# Tuning a nanobody against an IrrE N-terminal-like domain

This site asks a binder to cover a nonpolar patch on helices while also satisfying charges of both signs and the polar groups of nearby strands and loops. The target is an IrrE N-terminal-like domain-containing protein from Bacillaceae, and the binder is a nanobody. All structures and binding outcomes here are computed predictions, with no experimental measurements behind them.

Target sequence: MYFWEKIKVWRKEVGDFMNLHDFVHGVDPTIKLVIEDEFPGTRCVGGKYVPSTHSIFLYEKDIKIQCRHLFGSNECLESYQWIILAHELGHALDEDLLSLSAKFDQTEDIGLLYQIECNAWEIGKKLIPFINSELFSSIKDQSLAHYHKEMEKIS

Starting nanobody: QVQLVESGGGLVQPGGSLRLSCAASGFTFSDYIMAWFRQAPGKEREGVSWLRVSSGTTTYVDSVKDRFTISRHNANNTVYLQMNMLKPEDTAIYYCAADQSHYISKRAEDYEYWGQGTQVTVSS

Predicted structure:
């Protein structure tokens, strides 16, 4: 069960004086936050949630590259970092994640991946109400555009 | 440190068979999705086969379905690709890859660890 009231109180205590580790711990002390320089693969990856270890990875150089690509500078870097973290926390707190993922593994229905991503963005939005909502929505929409394009090929 | 080491590549005639091995170390094997990708000269790296170690769920690209079998041996942290009825178009460098994701991705760019590759050449 998700306790939004607990998160509201916790957010008030942390909102002016942000530490990513303290924020994650306040949301769920069983989640591990790992901050690394860059994703080991070939794609630029800002963040990743790993269910088997209940871990969130943030890749600082990748996040910086993504921010610069999206906004032409790193003036929004702090907000961008928060949005990426909130998305991964959305995966971590999604009670449907594992069942939807298992169904995807069996069916290869990309609509299930789209639902997983939508769930993560919906949950994540509630965790960071102090972030500008238009900025959040812009990044969400950019992230989801890939799935809209792929689903158009099927239909 | 994570390492993936492929072996078993070589030269084989059309219709022949090879078994590739990928020895994994440096991570908890059961937590991973293991994959085989291949890259022919001048081509993009493409997926071949995928295995979620925990569930045993496997999937294949259509062109190798019924000819290739991905399997695992958990005690030695090894993934295999049994390749039967080999064709000249199967000629490529075959790569083992690993990723910790909630779903089996078929995109090479989603995989965080890679082996060095092993050459498979199918020619008469």
């Amino acid at each position: 069960m998700y306790f939004w009231e607990k998160i509201k109180v916790w957010r008030k205590e942390v909102g002016d004086f942000m530490n990513l580790h303290d924020f994650v711990h306040g949301v769920d002390p069983t989640i591990k936050l790992v901050i690394e320089d860059e994703f080991p693969g070939t794609r630029c990856v800002g963040g990743k949630y790993v269910p088997s270890t209940h871990s969130i990875f943030l890749y600082e150089k990748d996040i910086k590259i993504q921010c610069r690509h999206l906004f032409g500078s790193n003036e929004c870097l702090e907000s961008y970092q928060w949005i990426i973290l909130a998305h991964e926390l959305g995966h971590a707190l999604d009670e449907d994640l594992l069942s939807l993922s298992a169904k995807f593994d069996q069916t290869e229905d990309i609509g299930l991946l789209y639902q997983i991503e939508c769930n993560a963005w919906e949950i994540g939005k509630k965790l960071i109400p102090f972030i500008n909502s238009e900025l959040f929505s812009s990044i969400k929409d950019q992230s989801l555009a890939h799935y809209h394009k792929e689903m158009e090929k099927i239909s | 440190q994570v390492q993936l080491v492929e072996s078993g590549g070589g030269l084989v005639q059309p219709g022949g068979s090879l078994r590739l091995s990928c020895a994994a170390s440096g991570f908890t094997f059961s937590d991973y999705i293991m994959a085989w990708f291949r890259q022919a000269p001048g081509k993009e790296r493409e997926g071949v086969s995928w295995l979620r170690v925990s569930s045993g769920t496997t999937t294949y690209v259509d062109s190798v379905k019924d000819r290739f079998t991905i399997s695992r041996h958990n005690a030695n942290n090894t993934v295999y690709l049994q390749m039967n009825m080999l064709k000249p178009e199967d000629t490529a460098i075959y790569y083992c890859a690993a990723d910790q994701s909630h779903y089996i991705s078929k995109r090479a760019e989603d995989y965080e660890y890679w082996g060095q590759g092993t050459q498979v050449t199918v020619s008469s």

Numbering is sequential along each chain, with no antibody scheme applied. Each step is made on, and compared with, the working design, meaning the best so far.

## Step 1: I104K

Binder Ile104, in CDR3, rests against target Asp105 and forms a backbone hydrogen bond with it. I104K leaves the nanobody a weaker predicted binder.

Lysine still touches the aspartate, but the hydrogen bond goes and no salt bridge appears. An opposite charge nearby is apparently not enough.

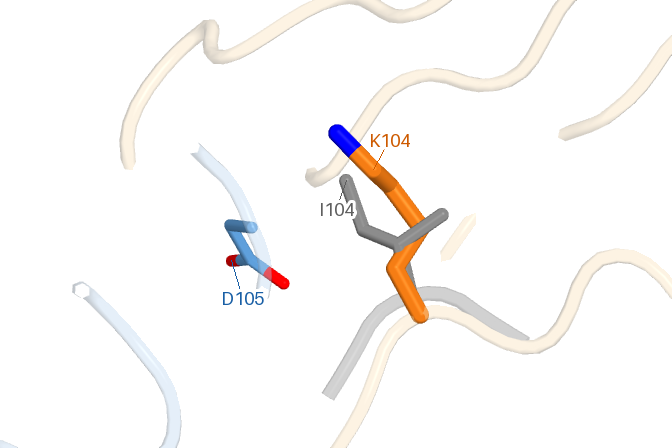
I104K beside target Asp105, with the old side chain gray, the new one orange and target residues blue. Dashes in these pictures mark polar contacts in a single prediction; the description keeps to bonds found in a majority of the models.

## Step 2: R52Y

Binder Arg52, in CDR2, forms a salt bridge with target Asp105. Against the working design, the R52Y variant is predicted to bind far more weakly.

No reliable bound arrangement emerges, so new contacts cannot be read. Losing the charge pair is a plausible cause.

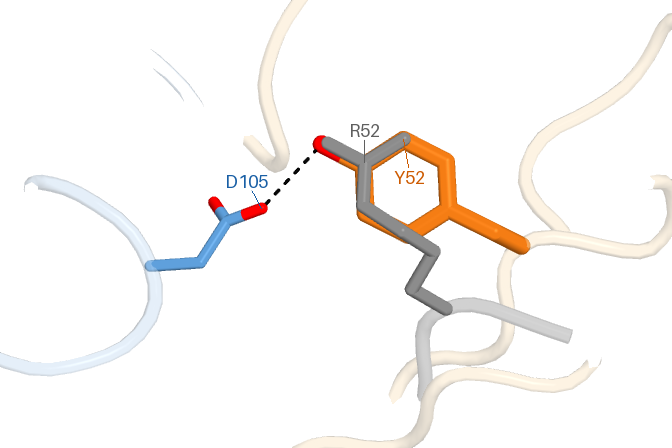
R52Y beside target Asp105.

## Step 3: H102F

Binder His102, in CDR3, sits among target Pro51, Leu97, Ser101 and Ile116, with a backbone hydrogen bond to the serine. Predicted binding after H102F is improved.

Phenylalanine keeps those contacts and adds target His91. A larger, less polar ring probably suits this mostly hydrophobic pocket. H102F joins the working design.

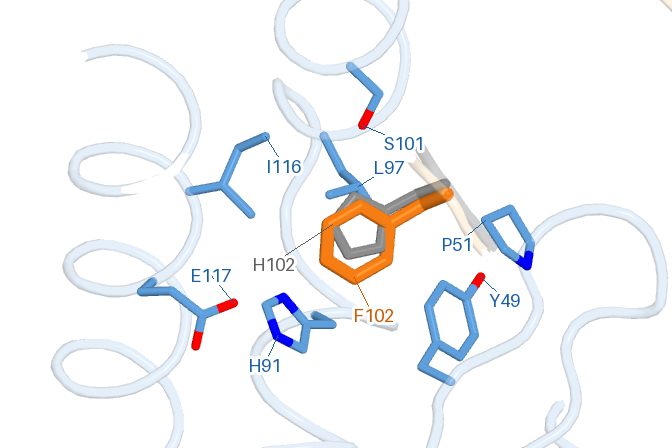
H102F among target Pro51, His91, Leu97, Ser101 and Ile116.

## Step 4: F102L

F102L puts a branched aliphatic side chain where the ring has been filling that same pocket. The computed verdict is strongly detrimental.

Leucine keeps the backbone bond but stops packing against target Ser101 and Ile116, and binder Asp99 loses its salt bridge to target Lys48. The pocket seems to need size and shape as well as hydrophobicity.

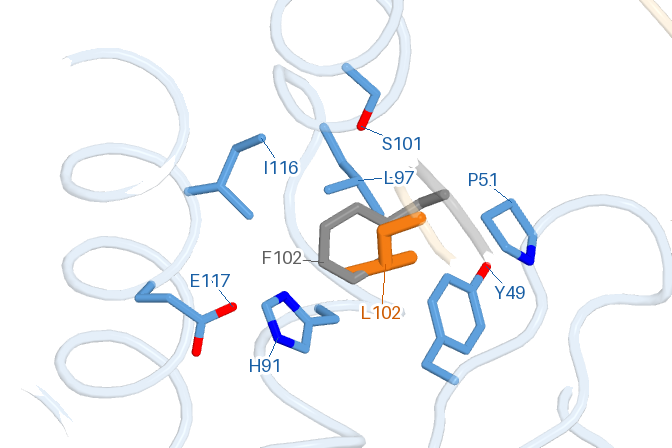
F102L among target Pro51, His91, Leu97, Ser101 and Ile116.

## Step 5: D31L/Q100V/D110Y

Binder Asp31, in CDR1, hydrogen-bonds to target Ser52. In CDR3, Gln100 touches target Val50 and makes a backbone bond to target Lys48, while Asp110 pairs with target Arg43. D31L/Q100V/D110Y leaves a far weaker predicted binder.

The modelled complex is too uncertain to inspect. Stripping several polar groups may be responsible, but no single swap can be blamed.

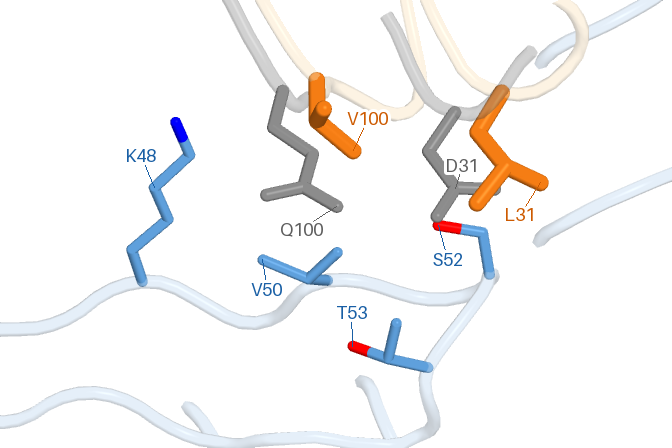
Q100V and D31L near target Lys48, Val50, Ser52 and Thr53.

## Step 6: I104L

I104L moves the branch point of the binder side chain lying against target Asp105. The variant is expected to bind more weakly than the working design.

Both the packing and the backbone hydrogen bond survive, so the contacts do not explain the drop.

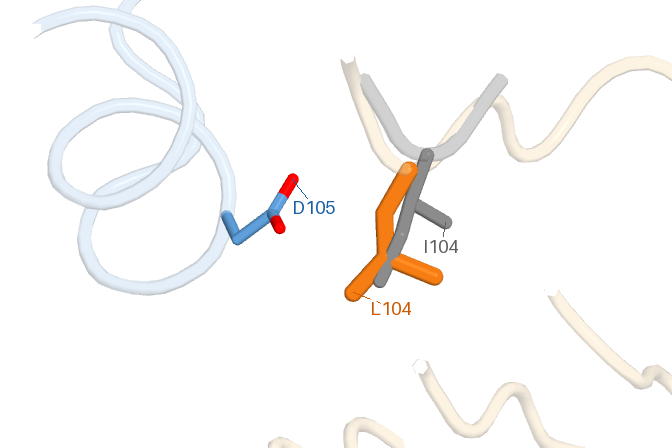
I104L beside target Asp105.

## Step 7: I104V

I104V trims a carbon from that same isoleucine beside target Asp105. Modelled binding after this swap is reduced.

Valine keeps the local contacts, though binder Thr59 loses its hydrogen bond to target Glu108. With lysine, leucine and valine all falling short, isoleucine's exact shape may matter.

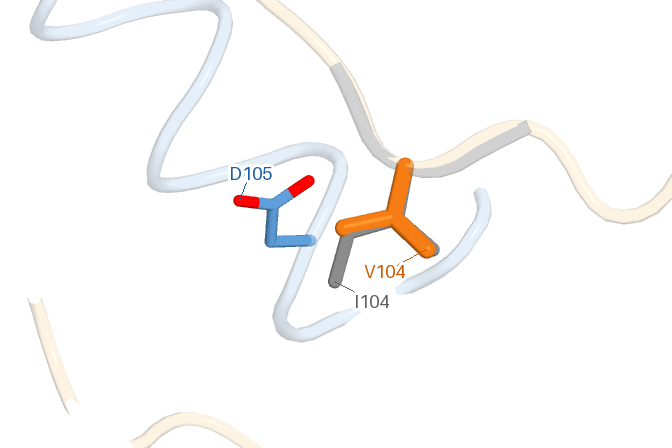
I104V beside target Asp105.

## Step 8: E112Y

Binder Glu112, in CDR3, lies against target Phe39 and Pro40 and forms a salt bridge with target Lys48. E112Y comes out as detrimental in the prediction.

Of those partners, tyrosine retains only the proline, and neighboring binder Tyr113 loses its own contact there. The ring apparently cannot repay the lost charge pair and packing.

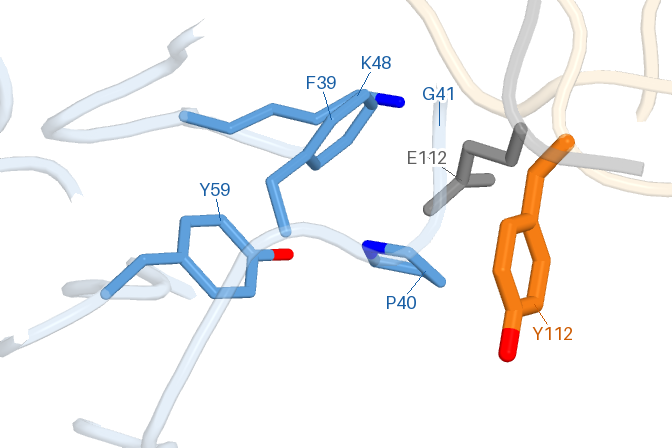
E112Y near target Phe39, Pro40 and Lys48.

## Step 9: E109G

Binder Glu109, in CDR3, leans on target Arg43. E109G leaves the nanobody a stronger predicted binder.

Glycine hydrogen-bonds backbone to backbone with target Thr42 and Arg43, and binder Gln100 gains a bond to target Ser52. Removing the side chain probably lets the two loops approach more closely. E109G is carried forward.

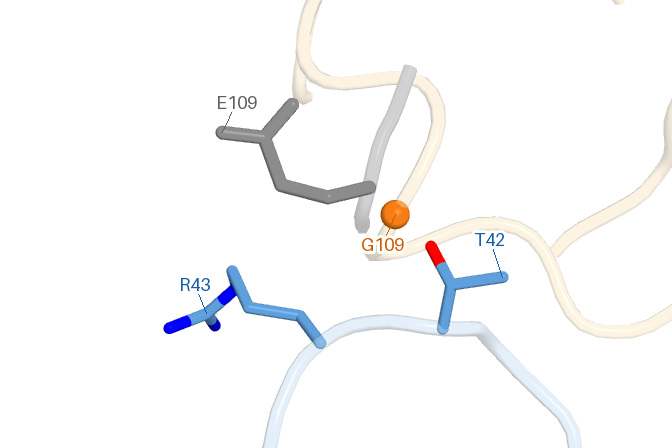
E109G beside target Thr42 and Arg43.

## Step 10: T57V

Binder Thr57, in CDR2, touches target Asp105 and Gln106. The T57V variant and the working design are predicted to bind about equally.

Valine has a similar shape and keeps both contacts, suggesting that the hydroxyl contributes little. The working design keeps threonine.

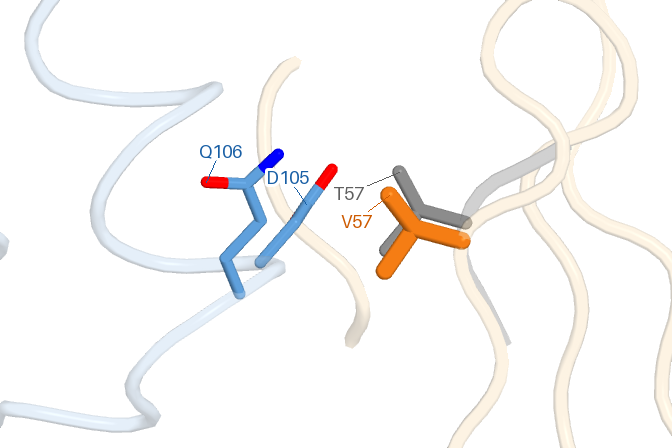
T57V beside target Asp105 and Gln106.

## Step 11: Q100V/F102L/Y103M

In CDR3, Gln100 meets target Lys48, Val50 and Ser52, Phe102 occupies the pocket, and Tyr103 covers target Phe104 and Leu113. Predicted binding after Q100V/F102L/Y103M is sharply reduced.

Valine loses the bond to target Ser52 and leucine misses target Ile116, while methionine keeps tyrosine's partners and adds target Ser101. F102L was costly alone and may explain much of this; the other swaps are not isolated.

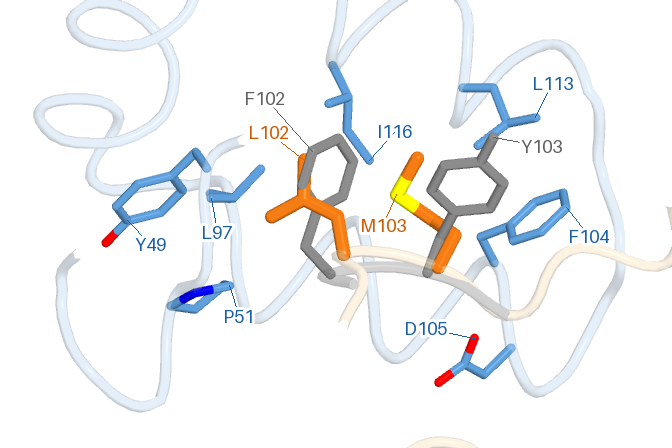
F102L and Y103M among target Pro51, Leu97, Phe104, Leu113 and Ile116.

## Step 12: R107Y

Binder Arg107, in CDR3, lies against target Arg43 despite their shared positive charge. The computed verdict on R107Y is detrimental.

Tyrosine finds no lasting contact with the target, and binder Gln100 loses its bond to target Ser52. Arginine's packing may be worth more than the repulsion costs.

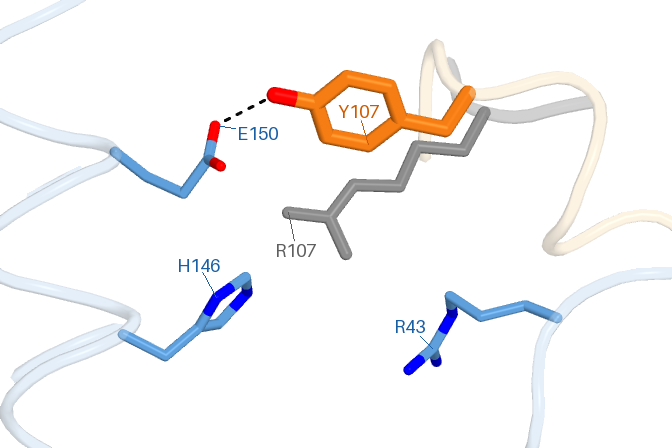
R107Y with target Arg43, His146 and Glu150.

## Step 13: G109D

Binder Gly109 bonds to the backbone of target Thr42 and Arg43. G109D leaves a weaker binder in the prediction.

Aspartate touches the arginine without forming a salt bridge. The backbone pairing disappears, as does the bond from binder Gln100 to target Ser52. Close approach seems to matter more here than complementary charge.

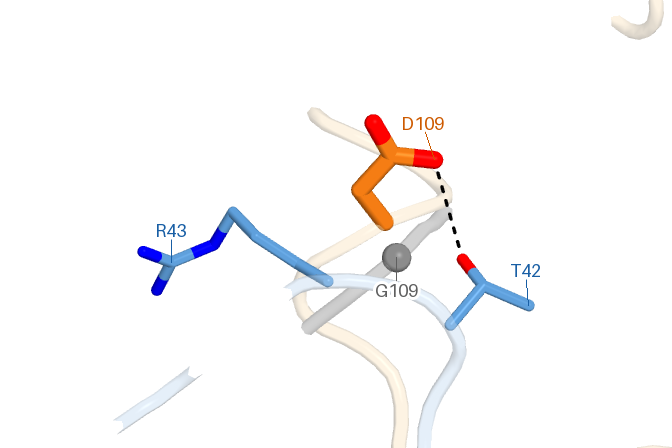
G109D beside target Thr42 and Arg43.

## Step 14: T57V/D99V/Q100N

Binder Thr57 touches target Asp105 and Gln106. In CDR3, Asp99 forms a salt bridge with target Lys48, and Gln100 meets target Lys48, Val50 and Ser52. Against the working design, the T57V/D99V/Q100N variant is predicted to bind tighter.

Binder Val57 and Asn100 keep their predecessors' contacts, while Val99 only grazes the lysine. A gain despite a lost salt bridge is not explained by the contacts. T57V alone was neutral, which hints at the CDR3 pair without separating them. All three swaps enter the working design.

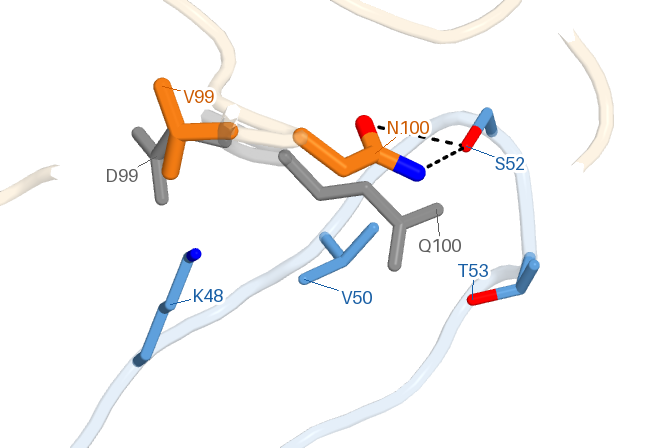
Q100N and D99V near target Lys48, Val50, Ser52 and Thr53.

## Step 15: D31E

Binder Asp31 rests against target Ser52. Computed binding after D31E is essentially unchanged.

Glutamate keeps the same charge and contact, so the extra length appears to be tolerated. Aspartate stays in the working design.

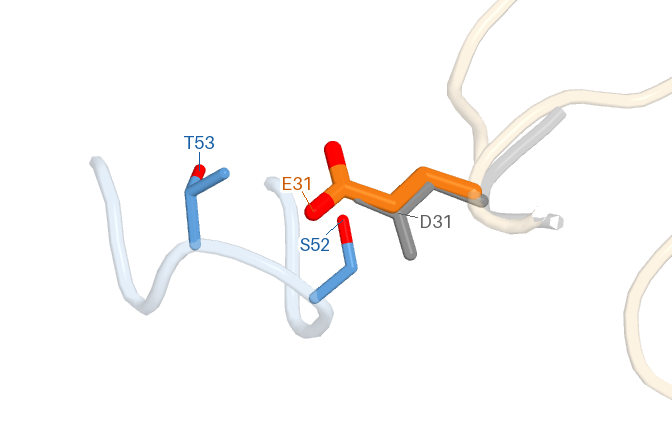
D31E beside target Ser52 and Thr53.

## Step 16: T59P/F102S/E112L

Binder Thr59, in CDR2, hydrogen-bonds to target Glu108, binder Phe102 fills the pocket, and binder Glu112 pairs with target Lys48. The predicted verdict on T59P/F102S/E112L is strongly detrimental.

Proline only brushes target Asp105 and Glu108, and serine retains just target Pro51. Leucine stays against target Phe39 and Pro40 but cannot form the salt bridge. Any of these losses could contribute.

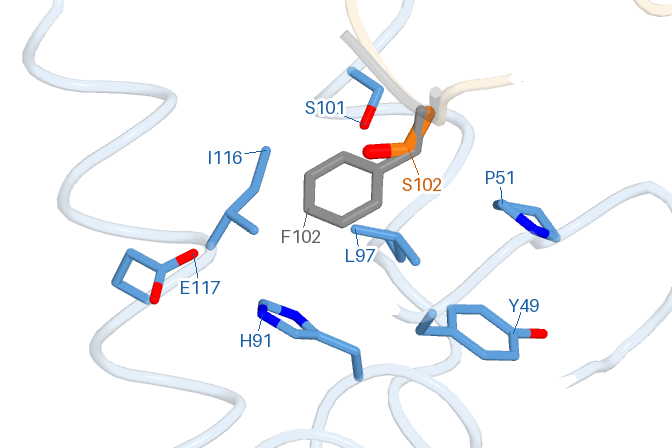
F102S with target Pro51, His91, Leu97, Ser101 and Ile116.

## Step 17: N100W

Binder Asn100 touches target Val50, hydrogen-bonds to target Ser52 and makes a backbone bond to target Lys48. N100W leaves a far weaker predicted binder.

Tryptophan lies against the lysine and valine but makes neither bond. Farther away, binder Phe102 loses target Ile116 and binder Thr59 loses target Glu108, suggesting that the bulky ring shifts the whole nanobody.

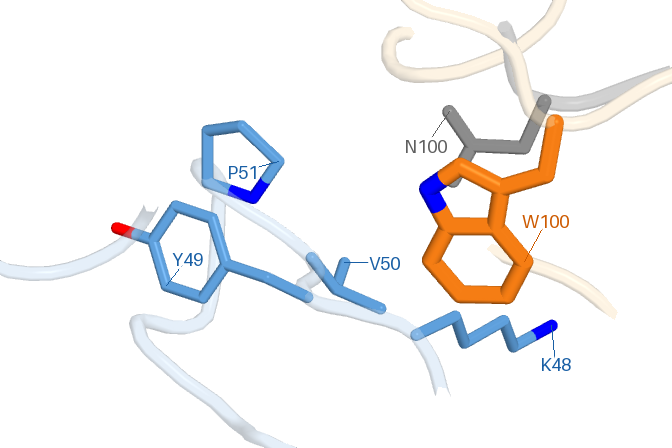
N100W near target Lys48, Tyr49, Val50 and Pro51, with the old binder laid onto the new pose.

## Step 18: G109N

G109N adds a neutral polar side chain where binder glycine pairs with the backbone of target Thr42 and Arg43. The variant is expected to bind more weakly than the working design.

Asparagine hydrogen-bonds to the threonine and touches the arginine, but the backbone pairing is gone. Glutamate and aspartate also lack it, so the obstacle is probably having a side chain at all.

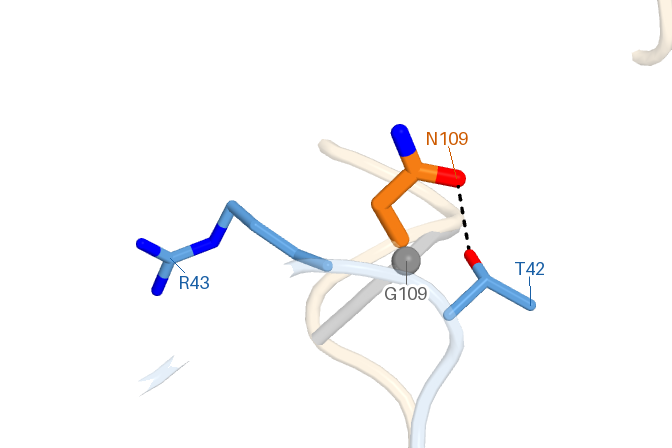
G109N beside target Thr42 and Arg43.

## The resulting design

The best design is the one from step 14, carrying T57V/D99V/Q100N/H102F/E109G. It is predicted to bind far better than the start, with a confidently modelled interface.

Final sequence: QVQLVESGGGLVQPGGSLRLSCAASGFTFSDYIMAWFRQAPGKEREGVSWLRVSSGVTTYVDSVKDRFTISRHNANNTVYLQMNMLKPEDTAIYYCAAVNSFYISKRAGDYEYWGQGTQVTVSS

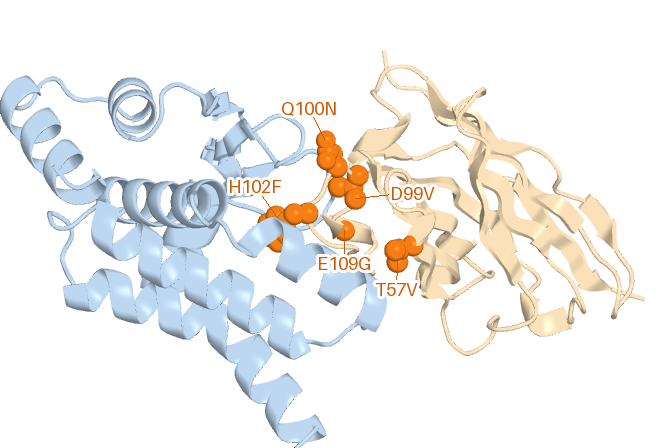
The whole final complex, with the target pale blue, the binder pale orange and side chains that differ from the start as orange spheres.

## What this target wants

The predictions favor an interface carried mainly by CDR3. They prefer phenylalanine at binder position 102, in the pocket formed by target Pro51, His91, Leu97 and Ile116, and glycine at 109 for backbone pairing with target Thr42 and Arg43. Binder position 104 does best with isoleucine, and 100 appears to suit a modest amide that reaches target Ser52.

Around that core, the predictions favor keeping binder Arg52 opposite target Asp105, binder Glu112 opposite target Lys48, and binder Arg107 against target Arg43. Conservative swaps at binder positions 31 and 57 make little predicted difference.

On the binder, they argue against a smaller side chain at 102, great bulk at 100, added side chains at 109, and tyrosine in place of those charged residues. They also caution against choosing by charge alone, since neither lysine at 104 nor aspartate at 109 gains a salt bridge from its oppositely charged neighbor.